# Nanobody mutations at a strand-and-loop surface of a methyltransferase

The site on methyltransferase type 11 from Spirochaeta thermophila posed a problem of mixed chemistry. Methionine, leucine, phenylalanine and proline side chains lay among arginines, acidic residues and exposed backbone. A binder had to cover nonpolar surface while accommodating polar groups that are costly to take out of water.

Target sequence: MREFFDRIQGYYVKRLKKFSRSPRERHLAVGWESRDAQERRFRVLLDHVPLEGGSLLDVGCGLGDLYGFLKREGVACDYTGMDILPAMVEQARTSWPEGRFMVGDVCSEDLFPPHSFDVVYASGMFNLRVKDNYAFLGRALGVFRSLARRAVVCSMLSVKSPFPEPEYFYYEVDRVRRLAEAGPWRVEVMEHYMDNDLTLVCRKGGL

Starting nanobody (VHH): DVQLVESGGGLVQPGGSLRLSCAASESLSSVDRMAWYRQGPGEQRELVAVIFADGFPKYADSVKGRFTISRDNAKNMVYLLMSNLRPEDTAVYYCNRVNQPPWGQGTQVTVSS

All structures and binding outcomes here came from computation, and none was measured. Numbering is sequential along each chain and follows no antibody scheme.

In the starting model, the binder's CDR1 reached target Arg93, Met102 and Val103. CDR2 lay across target Arg100, Phe112 and their neighbours, while CDR3 touched target Leu111. Each mutant was made from the running best and compared with it.

## D32L

The modelled interface deteriorated with D32L in CDR1. Binder Asp32 had formed a salt bridge with Arg93 on a target helix. Leucine cannot make that pairing, which may explain the result, but the mutant had no reliable pose to inspect.

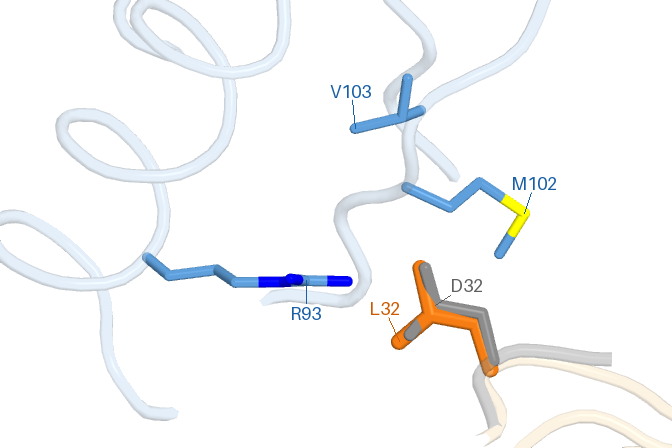
D32L is overlaid on the earlier pose, with the old side chain gray, the new one orange, and target Arg93, Met102 and Val103 blue. These views use one predicted model apiece and draw its polar contacts as dashes; the discussion ignores those that don't recur across predictions.

## D32N

D32N also made the modelled interface deteriorate, and the binder's placement was again uncertain. Asparagine keeps roughly the shape of aspartate without its charge, suggesting that polarity alone was insufficient opposite target Arg93.

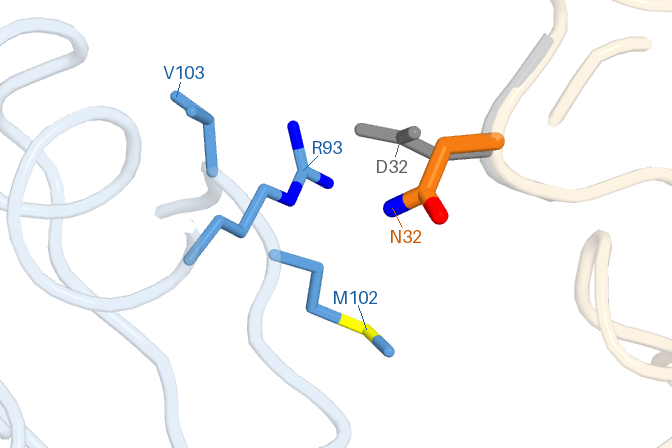
D32N is overlaid on the earlier pose beside target Arg93, Met102 and Val103.

## R33K

With R33K, at the next CDR1 position, the modelled interface deteriorated. Binder Arg33 had rested against target Met102 and hydrogen-bonded to the backbone of target Val103. Lysine preserved the positive charge but gave no dependable pose, so charge alone apparently did not account for the arginine's role.

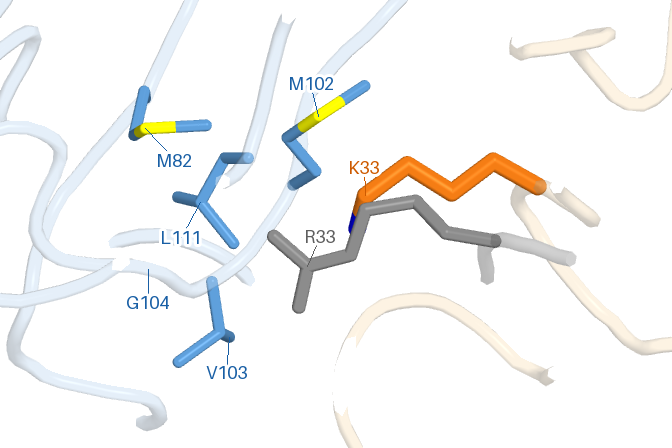
R33K is shown near target Met102, Val103 and Leu111.

## V98R

V98R in CDR3 improved the modelled interface greatly. Binder Val98 had only packed against target Leu111. Arginine kept that contact and added a salt bridge to target Glu109 and a hydrogen bond to the Val103 backbone. Its long hydrocarbon stem and charged tip probably suited a spot where nonpolar and polar groups adjoined.

Binder Arg33 meanwhile gave up its bond to target Val103, bonded to the backbone of target Asp110 and Leu111, and packed against the latter. V98R was carried forward.

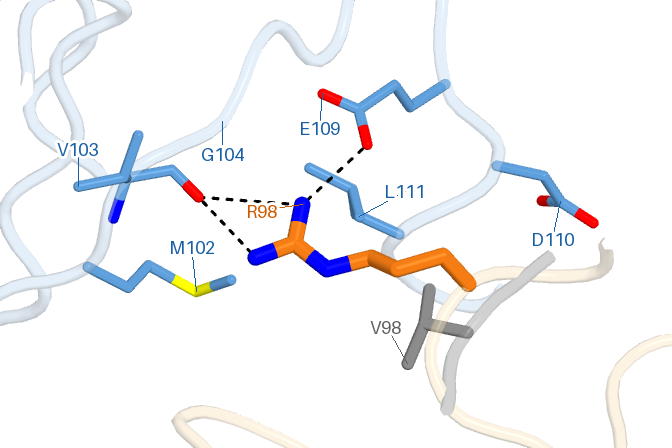
V98R is shown with target Val103, Glu109 and Leu111.

## D54T

The modelled interface deteriorated when D54T was introduced into CDR2. Binder Asp54 had formed a salt bridge with Arg100 on a target strand, whereas threonine only grazed target Met102. Binder Asp32 also lost its salt bridge, and binder Phe52 left target Arg100. New packing by binder Phe56 and Lys58 apparently did not compensate.

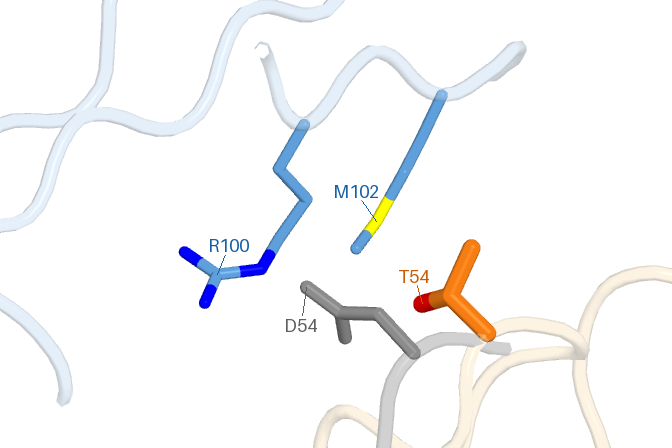
D54T is shown beside target Arg100 and Met102.

## D32N with V98R in place

Repeated on the new running best, D32N again caused the modelled interface to deteriorate. Here binder Asp32 had engaged target Arg93, Met102 and the Val103 backbone, while asparagine held no consistent contact. Binder Phe56 and Lys58 also lost touch with target Asp78, hinting that the CDR1 charge pair helped to position CDR2.

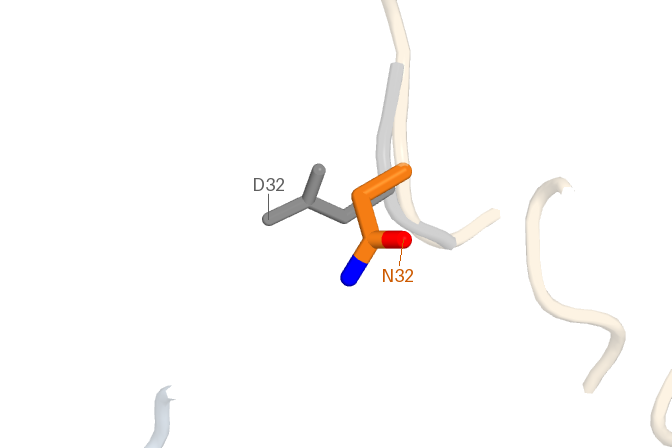
D32N is shown with the old binder overlaid on the new pose and no target residue close enough to draw.

## D54Y

D54Y led the modelled interface to deteriorate. The salt bridge to target Arg100 disappeared, and tyrosine found no lasting partner. Binder Phe56 gained packing, but binder Asp32 lost target Arg93, as it had with D54T. The two salt bridges therefore seemed to support a shared orientation.

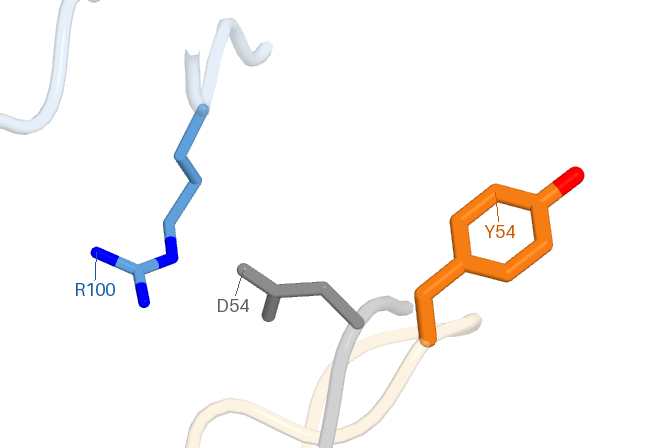
D54Y is shown next to target Arg100.

## R33I

A large improvement in the modelled interface followed R33I. Isoleucine kept the arginine's packing against target Met102 and Leu111 while giving up its backbone hydrogen bonds. Binder Val50 gained contact with target Pro113, and binder Phe52 with target Thr80.

A compact nonpolar side chain plausibly covered this patch without the cost of burying a charge, especially with binder Arg98 now in the same area. The mutation was tested only alongside that arginine. V98R+R33I became the running best.

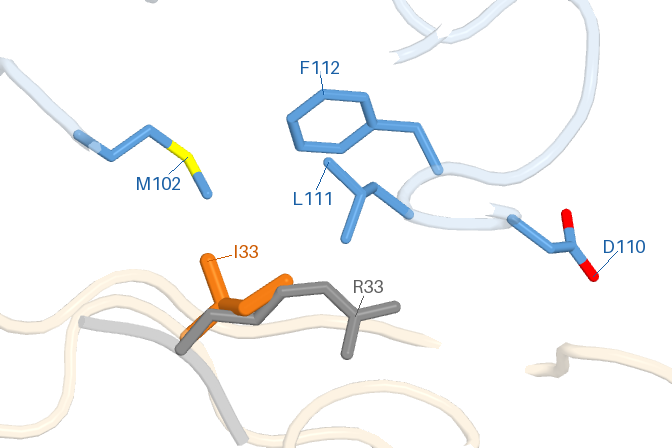
R33I is shown with target Met102, Asp110, Leu111 and Phe112.

## D54Y with V98R+R33I in place

On this background, D54Y made the modelled interface deteriorate sharply. With the acidic partner of target Arg100 gone, the binder could not be placed reliably. The gain from R33I had apparently not made that salt bridge dispensable.

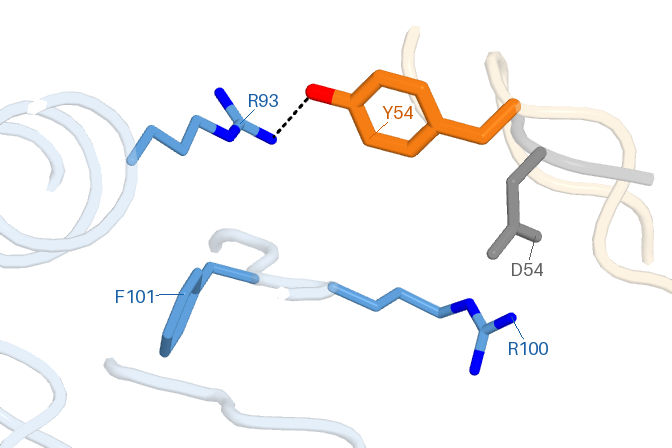
D54Y is shown near target Arg93, Arg100 and Phe101.

## D32Y

The modelled interface deteriorated severely with D32Y. Binder Asp32 had paired with target Arg93 and touched Met102, and the mutant yielded no trustworthy pose. Loss of charge was the likely cause, as with leucine and asparagine, perhaps compounded by bulk.

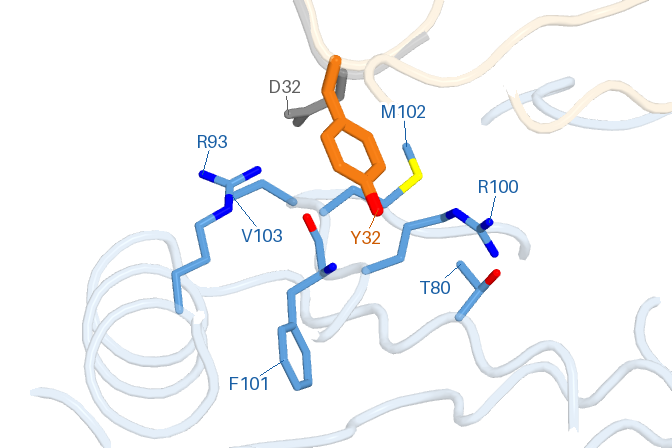
D32Y is overlaid on the earlier pose near target Arg93, Arg100 and Met102.

## F52I

F52I in CDR2 brought a large deterioration of the modelled interface. The ring of binder Phe52 had spanned target Thr80, Arg100, Met102 and Phe112. Isoleucine retained only Arg100, suggesting that a shorter, branched side chain lacked the reach for this surface despite being hydrophobic.

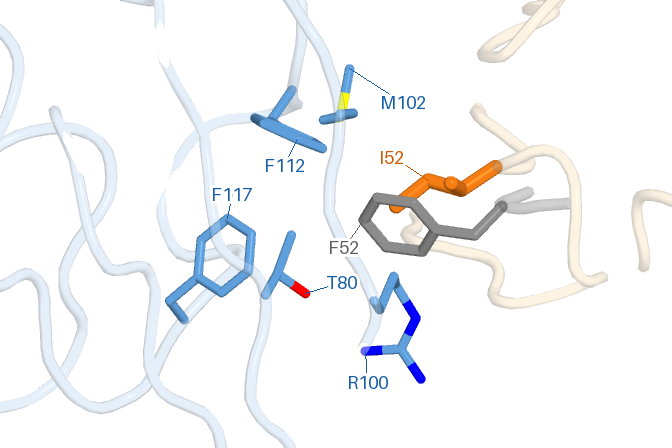
F52I is shown among target Thr80, Arg100, Met102 and Phe112.

## F52W

With F52W the modelled interface deteriorated, though less steeply. Tryptophan kept target Met102 and Phe112 but exchanged Thr80 and Arg100 for Met82 and Leu111. Binder Asp32 and Ile33 both lost target Met102, and binder Lys58 lost a salt bridge to target Asp78. The larger ring seemed to fit at its neighbours' expense.

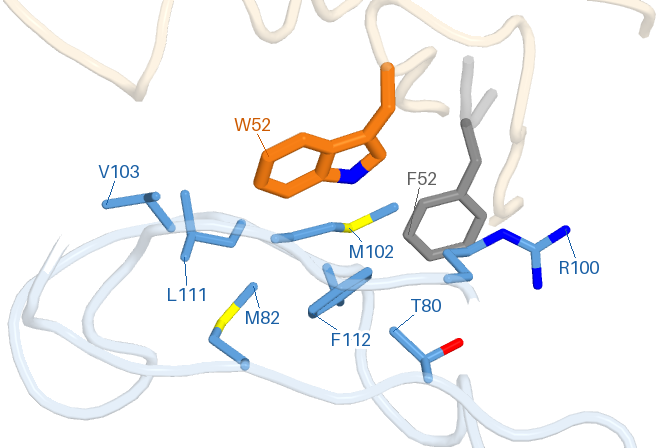
F52W is shown with target Met82, Met102, Leu111 and Phe112.

## K58L

K58L in CDR2 improved the modelled interface. Binder Lys58 had paired with target Asp78, hydrogen-bonded to the Ser116 backbone, and lain against Ser116 and Phe117. Leucine gave up the polar bonds, kept the packing and added target Phe112, although binder Val50 lost target Pro113.

Covering the loop's phenylalanines was probably worth more than polar bonds that had to compete with water. K58L joined the running best.

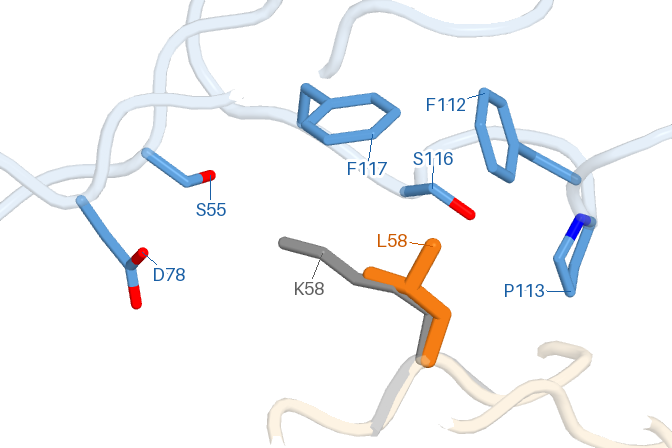
K58L is shown with target Asp78, Phe112, Ser116 and Phe117.

## F52D

The modelled interface deteriorated greatly with F52D, and no dependable pose emerged. Although target Arg100 offered a nearby positive charge, aspartate removed the ring that had covered target Met102 and Phe112. A small charged group was probably a poor match for that nonpolar surface.

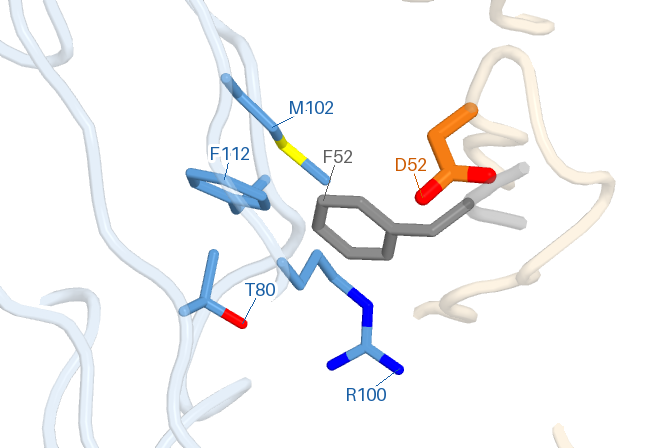
F52D is shown near target Thr80, Arg100, Met102 and Phe112.

## L58Y

L58Y caused a steep deterioration of the modelled interface. Like leucine, tyrosine touched target Phe112, Ser116 and Phe117, and it added a hydrogen bond to target Thr80. The contacts did not explain the loss.

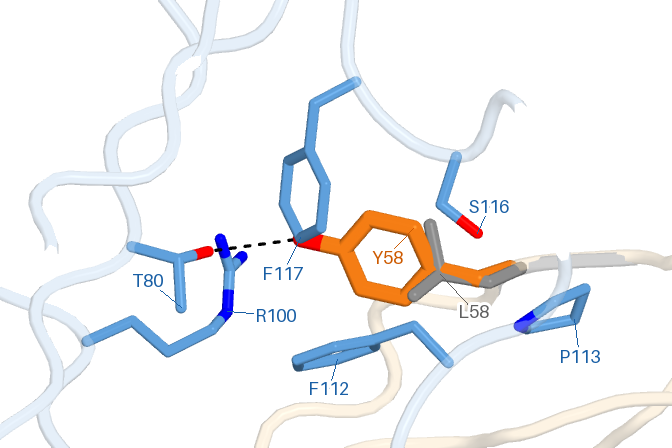
L58Y is shown with target Thr80, Phe112, Ser116 and Phe117.

## D54S

After D54S, the modelled interface deteriorated. Binder Asp54 had both packed against target Arg100 and paired with its charge, whereas serine scarcely reached it. Small, branched and aromatic neutral replacements had now all fared worse, pointing to the charge as the useful feature.

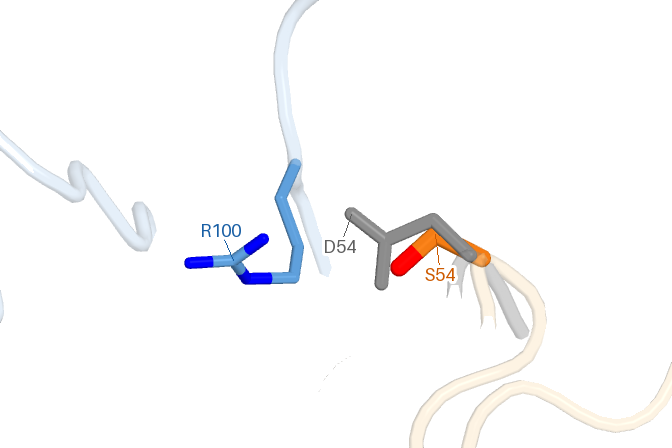
D54S is shown beside target Arg100.

## D32E

D32E left the modelled interface essentially unchanged. Glutamate preserved the salt bridge to target Arg93 and the contact with Met102, and added a hydrogen bond to the Val103 backbone. Charge seemed to matter more here than exact length. The running best kept Asp32.

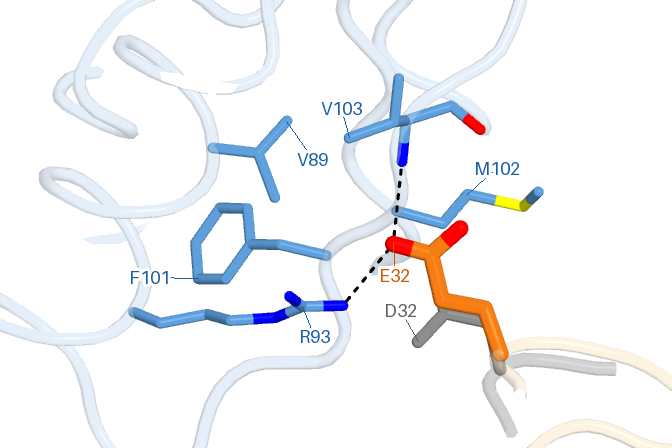
D32E is shown with target Arg93, Met102 and Val103.

## R33I+K58L+V98R

The best design overall carried R33I+K58L+V98R. Its modelled interface was greatly improved over the start and was predicted with confidence.

Final sequence: DVQLVESGGGLVQPGGSLRLSCAASESLSSVDIMAWYRQGPGEQRELVAVIFADGFPLYADSVKGRFTISRDNAKNMVYLLMSNLRPEDTAVYYCNRRNQPPWGQGTQVTVSS

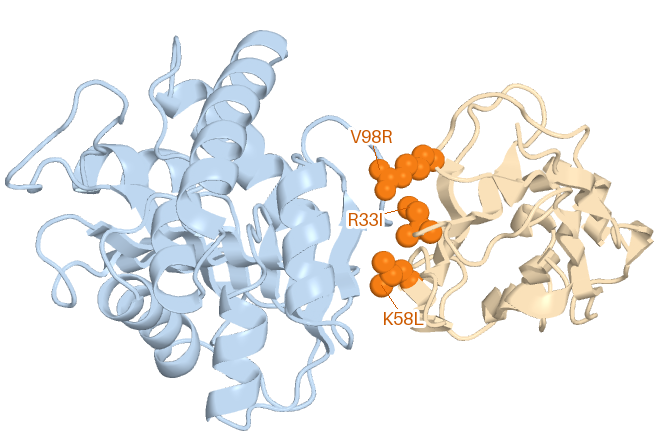
The final complex is shown with the target pale blue, the binder pale orange, and the side chains changed by R33I+K58L+V98R as orange spheres.

## What this target wants from a binder

The predictions favored nonpolar packing flanked by matched charges. Binder position 32 needed an acid, Asp or Glu, opposite target Arg93, and position 54 did best with Asp opposite target Arg100. Arginine at binder position 98 served target Glu109, Leu111 and the Val103 backbone together.

For packing, the models preferred binder Phe52 across the strand surface and target Phe112, binder Ile33 against target Met102, and binder Leu58 against target Phe112 and Phe117. Binder Leu47, Phe56 and Asp61 also made contacts, and binder Lys64 remained near the like-charged target Arg149, but none of these was varied.

The predictions argued against neutralizing either acid, replacing binder Phe52 with a smaller, larger or charged residue, and placing lysine at binder position 33 or tyrosine at 58. Extra hydrogen bonds were a poor guide on their own: R33I and K58L shed them and improved the modelled interface, while L58Y added one and the interface deteriorated sharply.